The target is a bacterial phosphoribosyl-ATP pyrophosphatase.

Target sequence: MKCGISAAMFEQVYEVIRERKQSSPEKSYVASLMTKGTDAILKKIGEESAEVIIAAKNKNRDEQIHEITDLCFHMLVLMVDQGLTPEDISREFEKRFGQSGLEEKAQRQ

Starting minibinder sequence: GNASAEDVAALRALLKLAQRVVAALRNNKKLAREFVEKIQEKVRKYFPDEDAEEVKEVLRRLQELKDEVDN

This is the structural model for those sequences.
Amino acid sequence: MKCGISAAMFEQVYEVIRERKQSSPEKSYVASLMTKGTDAILKKIGEESAEVIIAAKNKNRDEQIHEITDLCFHMLVLMVDQGLTPEDISREFEKRFGQSGLEEKAQRQ
Amino acid sequence: GNASAEDVAALRALLKLAQRVVAALRNNKKLAREFVEKIQEKVRKYFPDEDAEEVKEVLRRLQELKDEVDN
């Protein structure tokens, strides 16, 4: 079983957010959120979480993809704000899903 | 109509989420209030049968939560 979320995808969006953080708040949504502070980011995560719950209840595929993407985006904004990295998250997933045994067997060739 | 099992689960999840987010934002009354108002808006929009007991109960508890934030 592979890690379910691509680290490359998160790394790409994370780096874009990090770069946009340095823009003026008037020109960048990310910079605007960062300027308002962590609580504004937390509010957005709560709001997008609510949208995901509703989309799942409605069983609408496109709405679910849209709202899950928005939630993931705001979680990445929080990560940049807090100094957490996609690698930190990838390591936590690896710890939980236990791919090391399969990798060890591949080494015996 | 009446709240389905799926609606009840979603309503309960939204209320629990609201309680936890408000707790996290307790030192920022404006943001906490705005968040609860957004959840109330979503409940009314996506669970429009406001005569359903579960919808009424969740809206009532969200209003209580909002009142507590304003206090």
């Amino acid at each position: 079983m592979k890690c379910g979320i691509s680290a490359a995808m998160f790394e790409q969006v994370y780096e874009v957010i990090r770069e946009r953080k340095q823009s003026s708040p008037e020109k960048s949504y990310v910079a605007s959120l960062m300027t308002k502070g962590t609580d504004a980011i937390l509010k957005k995560i709560g709001e997008e979480s609510a949208e995901v719950i509703i989309a799942a209840k409605n069983k609408n595929r496109d709405e679910q993809i849209h709202e899950i993407t928005d939630l993931c985006f705001h979680m990445l904004v929080l990560m940049v704000d807090q100094g957490l990295t996609p690698e930190d998250i990838s390591r936590e997933f690896e710890k939980r899903f236990g791919q090391s045994g399969l990798e060890e067997k591949a080494q015996r060739q | 109509g009446n709240a389905s099992a799926e609606d009840v689960a979603a309503l309960r999840a939204l209320l629990k989420l609201a309680q936890r987010v408000v707790a996290a934002l307790r030192n920022n009354k404006k943001l906490a209030r705005e968040f609860v108002e957004k959840i109330q808006e979503k409940v009314r929009k996506y669970f429009p049968d406001e005569d359903a007991e579960e919808v009424k109960e969740v809206l009532r508890r969200l209003q209580e939560l909002k009142d507590e934030v304003d206090n």

All structures and binding effects described here were computed, not measured.

## Candidate 1

With binder mutations A10→W, N28→Y and Y46→E, predicted affinity fell far below that of the starting design. A10 had rested against target K57 and Y46 against target I54, while loop residue N28 grazed target D39. The mutant could not be placed reliably. Tryptophan may have crowded alanine's small space, and glutamate is a poor partner for isoleucine, but neither effect was isolated. The start remained the working design.

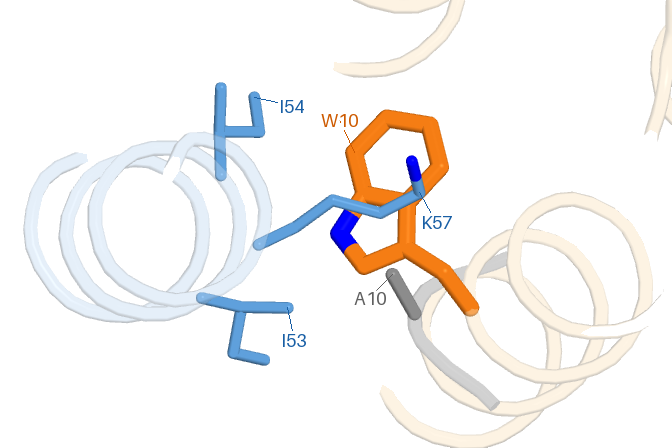
A10→W near target I53, I54 and K57, with the old side chain gray, the new one orange and target residues blue. Here and below, any dashes link polar atoms that lie close in one sampled model; the text follows the consensus of the predictions, so the two can differ.

## Candidate 2

E34→W, K42→I and F47→Y made the binder much less potent in the prediction. In helix 2, K42 had packed against target E51 and I54 and formed a salt bridge with that glutamate, which isoleucine cannot do. E34 had skimmed target K43, and F47 had leaned on target K57. With no dependable complex to inspect, the lost charge was only a suspect. All three were dropped.

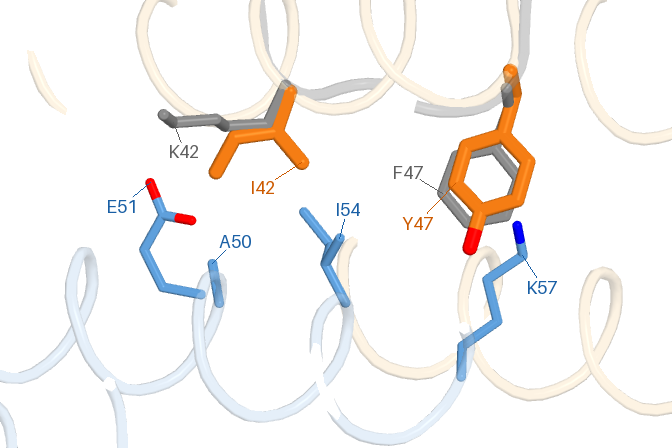
K42→I and F47→Y, overlaid on the earlier pose, with target A50, E51, I54 and K57.

## Candidate 3

Modelled binding moved sharply downward after L17→Y. From helix 1, leucine had nestled against target S49 and A50. Such small residues let a neighboring helix come close, so the larger, polar-tipped ring probably did not fit, although no clear binding mode emerged to show it. Leucine stayed.

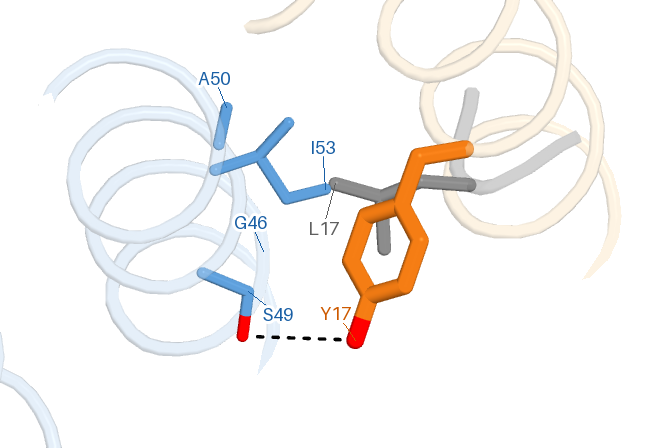
L17→Y beside target G46, S49, A50 and I53.

## Candidate 4

The variant carrying L31→D, K42→Y and Y46→M had far lower predicted affinity than the working design and was discarded. These helix 2 positions had covered target D39 and K43, E51 and I54, and I54, respectively. The new contacts were uncertain, but aspartate could have repelled target D39, and tyrosine could not replace the salt bridge to target E51.

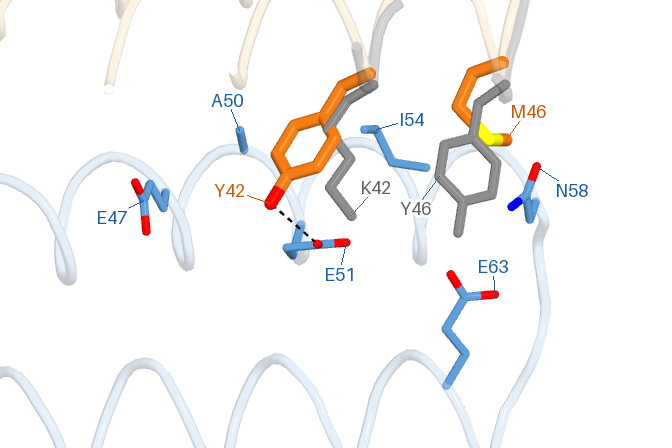
K42→Y and Y46→M near target E47, A50, E51, I54 and N58.

## Candidate 5

Y46→R left the binder less sticky toward the target in the model. Tyrosine had lain against target I54, whereas arginine gave no trustworthy arrangement. A flexible, charged chain may cover that hydrophobic residue less well than a ring does. The working design was unchanged.

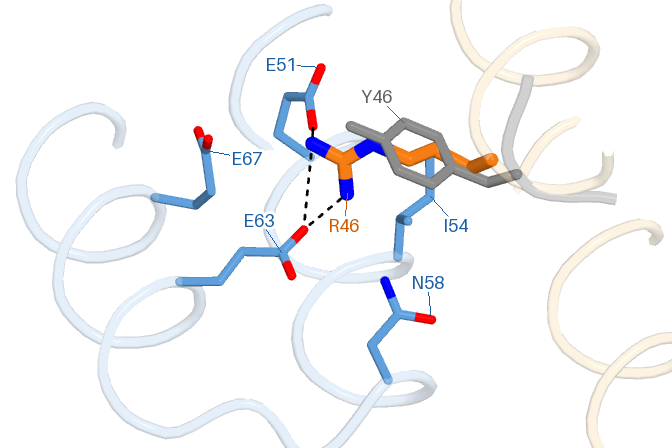
Y46→R among target E51, I54, N58, E63 and E67.

## Candidate 6

The verdict on E41→R, Y46→H and D51→E was improved predicted binding. Histidine kept tyrosine's contact with target I54 using a smaller ring, while binder positions 41 and 51 had no lasting target contact before or after. Elsewhere, binder K38 gained a salt bridge to target E47. No single mutation could be credited, and all three entered the working design.

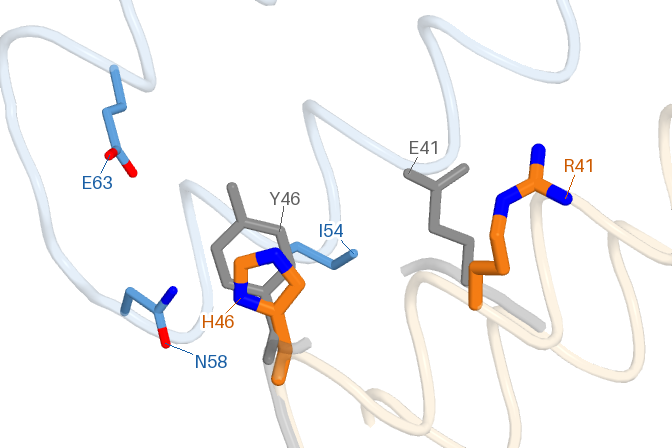
Y46→H and E41→R, shown with target I54, N58 and E63.

## Candidate 7

Following A18→S, computed affinity increased over the working design. Neither alanine nor serine at this helix 1 position consistently touched the target, so the contacts did not explain why a hydroxyl helped. Serine was carried forward.

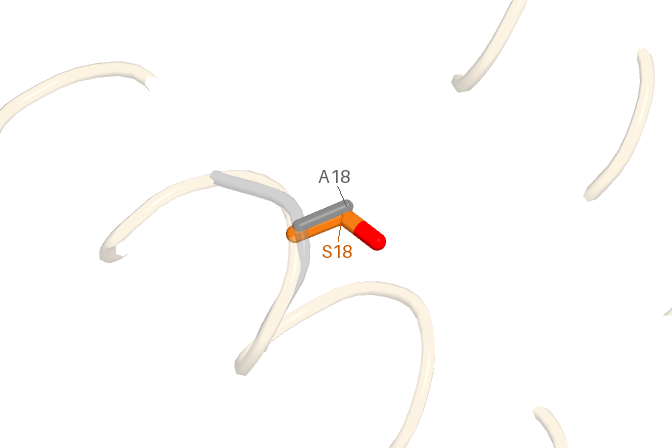
A18→S, with no target residue close enough to draw.

## Candidate 8

D7→Y, L14→I and E34→W rendered the binder far less potent by prediction and were rejected. D7 had formed a salt bridge with target K57, L14 had covered target A50, I53 and I54, and E34 had brushed target K43. No reliable structure resulted. Losing the charge pair may have hurt, as may isoleucine, which branches nearer the backbone than leucine and fills space differently.

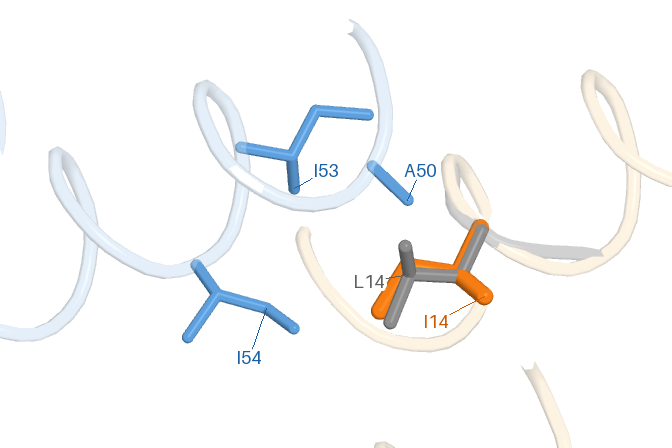
L14→I, overlaid on the earlier pose, with target A50, I53 and I54.

## Candidate 9

Per the model, binding moved upward after A3→L, K16→A and N27→R. None of these positions, two in loops and one in helix 1, engaged the target steadily in either form. Alanine favors helices and might have steadied the binder, but the contacts offered no explanation. All three joined the working design.

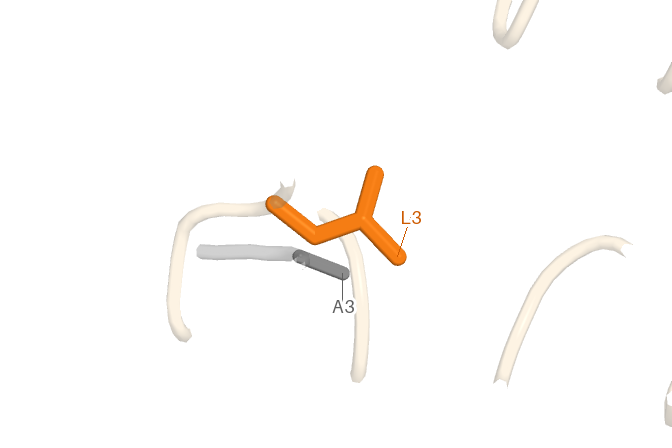
A3→L, with no target residue in drawing range.

## Candidate 10

The variant with V8→I and E50→Q showed higher predicted affinity and became the working design. Neither site, in helix 1 and a loop respectively, held a target contact before or after. However, binder E6 now packed against target K57, and H46 gained a backbone hydrogen bond to the same lysine, suggesting an indirect benefit from a small change in seating.

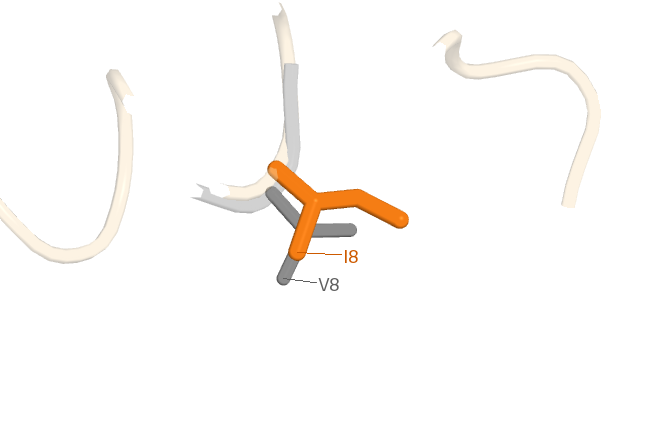
V8→I, with no target residue near enough to appear.

## Candidate 11

E6→Q and L17→V made the modelled binder much less sticky, and neither was kept. E6 had packed against target K57 and K59, with a salt bridge to K59; neutral glutamine only grazed them. Valine gave up leucine's hold on target S49 and A50 and merely brushed G46 and I53. Lost charge and shorter reach could both have contributed.

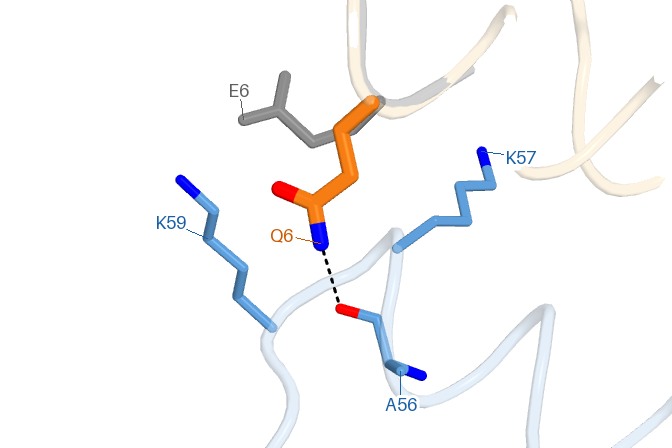
E6→Q beside target A56, K57 and K59.

## Candidate 12

The bottom line on A23→R was essentially unaffected predicted binding. This helix 1 position made no persistent target contact with either side chain, which may explain why it tolerated a long, charged one. The working design kept alanine.

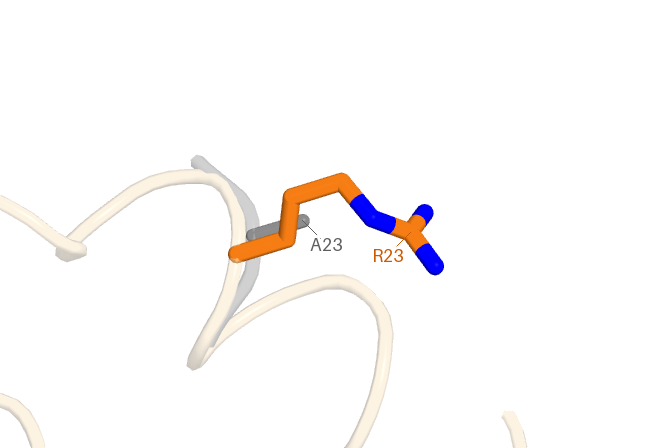
A23→R, with no target residue close enough to show.

## Candidate 13

Predicted affinity decreased steeply from the working design following D7→E and K42→H. Glutamate still touched target K57 but lost aspartate's salt bridge. Histidine stayed against target E51 and I54, with a hydrogen bond to E51 replacing lysine's salt bridge. Binder K38 picked up a bridge to target E51, while E6 stopped packing against target K57 and K59. The placement of charge pairs seemed to matter, and both mutations were dropped.

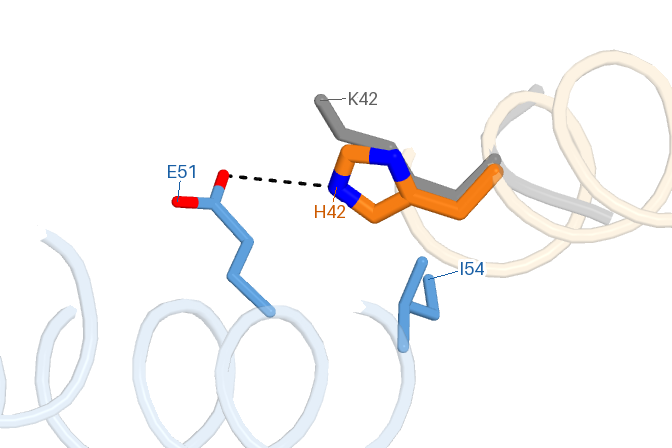
K42→H next to target E51 and I54.

## Candidate 14

A10→L, L31→F and F47→Y yielded a binder expected to be far less potent. A10 and F47 had both met target K57, and L31 had sat against target D39 and K43. Each replacement added bulk at an existing contact, so crowding was plausible, though the complex was too uncertain to confirm it. None was retained.

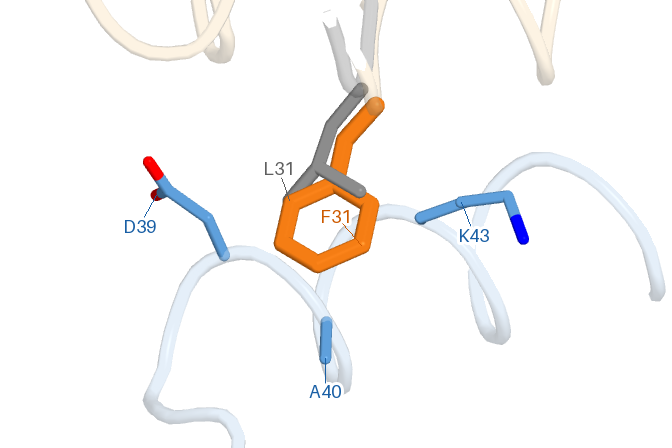
L31→F near target D39, A40 and K43.

## Candidate 15

After L31→E, H46→Y and P48→G, computed binding dropped far below the working design, which stayed in place. Glutamate formed a salt bridge with target K43 but lost leucine's contact with target D39. Tyrosine kept target I54 without the backbone hydrogen bond to K57. Loop position 48 remained off the interface, though glycine may have loosened it. Binder E6 also lost its packing on target K57 and K59 and its bridge to K59, so one new charge pair came with several losses.

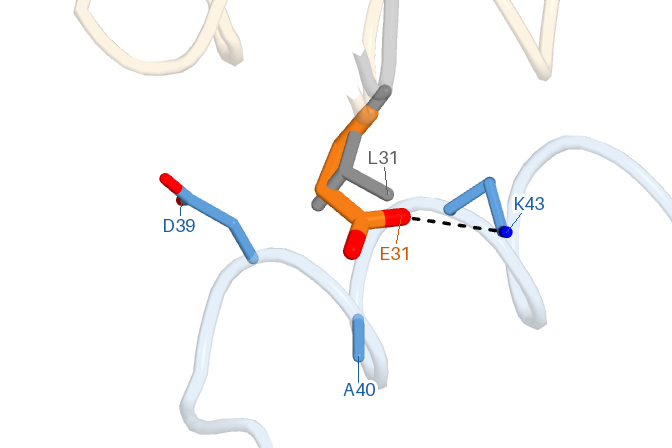
L31→E near target D39, A40 and K43.

## Candidate 16

The L17→A, E34→K and K38→R variant had greatly reduced predicted affinity and was set aside. L17 had covered target S49 and A50, K38 had rested on target E47, and E34 by now formed a salt bridge with target K43. No convincing complex emerged. Alanine probably left a gap, and lysine at 34 could have turned attraction into repulsion.

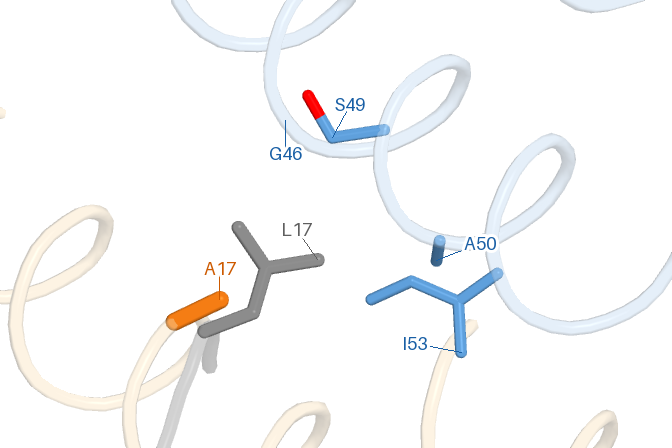
L17→A beside target G46, S49, A50 and I53.

## Candidate 17

S18→A, I39→M and H46→Y left the binder far less sticky in the prediction. Methionine packed against target A50, which isoleucine had only skimmed, and binder K42 reached it too. But tyrosine again kept target I54 without the hydrogen bond to K57, and packing was lost between E6 and target K57 and K59, and between L25 and target K43. Position 18 still made no steady contact, although alanine undid an earlier gain. The set was rejected.

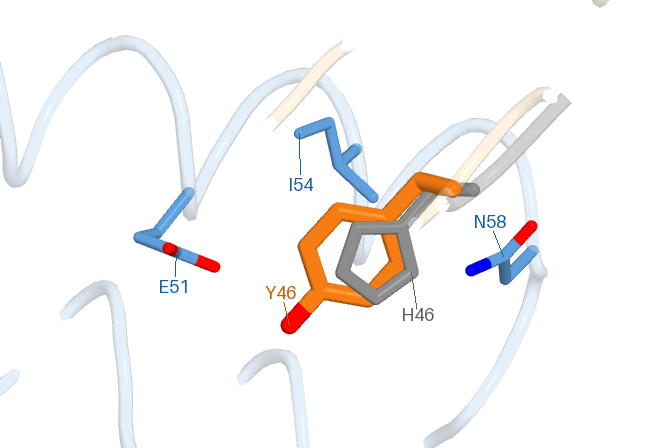
H46→Y with target E51, I54 and N58.

## Candidate 18

For L31→A and F35→S, the result was much poorer modelled binding. L31 had covered target D39 and K43, and F35 had lain over target G46 and E47; both small replacements just grazed K43. Binder L25 shifted from target K43 to L42, and L14 lost target I54. New contacts from N28 to target D39 and K42 to target A50 apparently could not offset the missing hydrophobic bulk. Neither mutation was kept.

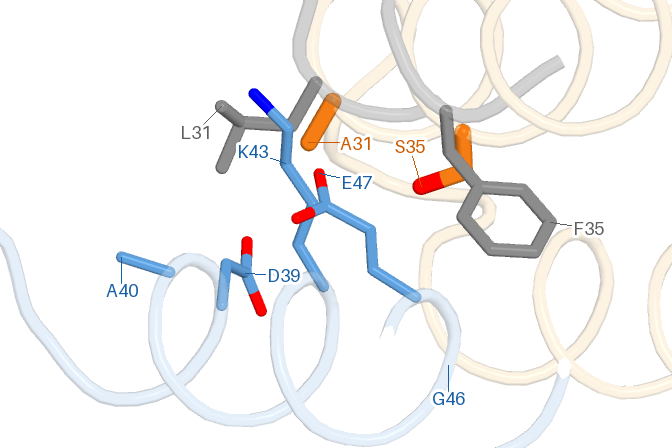
L31→A and F35→S with target D39, A40, K43, G46 and E47.

## Candidate 19

Following E53→P, predicted affinity stayed about level with the working design. Neither residue at this helix 3 site held onto the target. Proline often disrupts helices but may have been tolerated so near the start of one. Glutamate was retained.

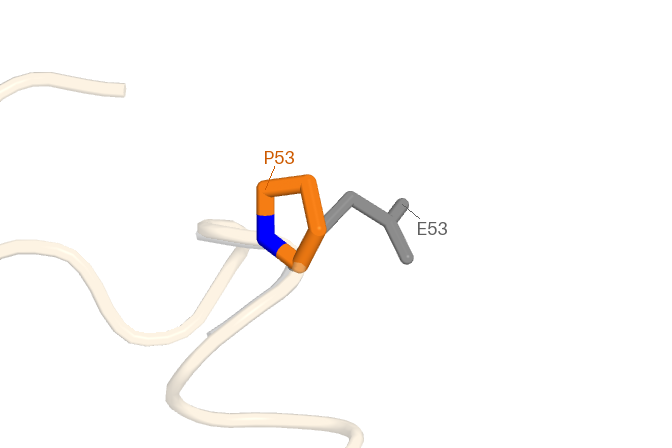
E53→P, with no target residue near enough to draw.

## The final design

Candidate 10 was the best overall, with far better predicted binding than the start and a confidently modelled interface. It carried A3→L, V8→I, K16→A, A18→S, N27→R, E41→R, Y46→H, E50→Q and D51→E.

Final sequence: GNLSAEDIAALRALLALSQRVVAALRRNKKLAREFVEKIQRKVRKHFPDQEAEEVKEVLRRLQELKDEVDN

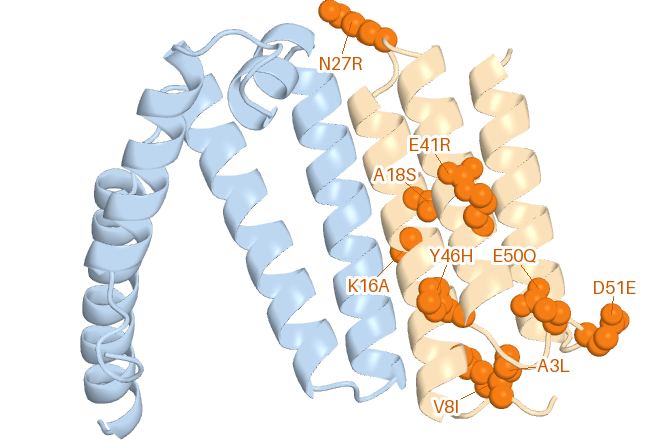
The final complex, with the target pale blue, the binder pale orange and side chains that differ from the start as orange spheres.

## What this target wants

The predictions favored a closely fitted hydrophobic face on binder helices 1 and 2. L14 covered target A50, I53 and I54, L17 met target S49 and A50, and the F35 ring lay over target G46 and E47. L25 and L31 rested on target D39 and K43, small A13 met target I53, and A10 and F47 met target K57. Leucine at 17 had the most direct support, since tyrosine alone was very costly there; most other interface positions changed only in groups.

Around that face, the predictions favored complementary charges: acidic binder residues at 6, 7 and 34 for target K59, K57 and K43, and lysine at 42 for target E51. At 46, a ring against target I54 fared best, with histidine present in every improved design, though never tested alone.

The changes to avoid were sets that enlarged or trimmed the packed side chains or disturbed those charge pairs, even when they added a contact elsewhere. Apart from Y46→H, every retained mutation lay outside the steady contacts, so the predictions favored preserving the binding face and varying the positions around it.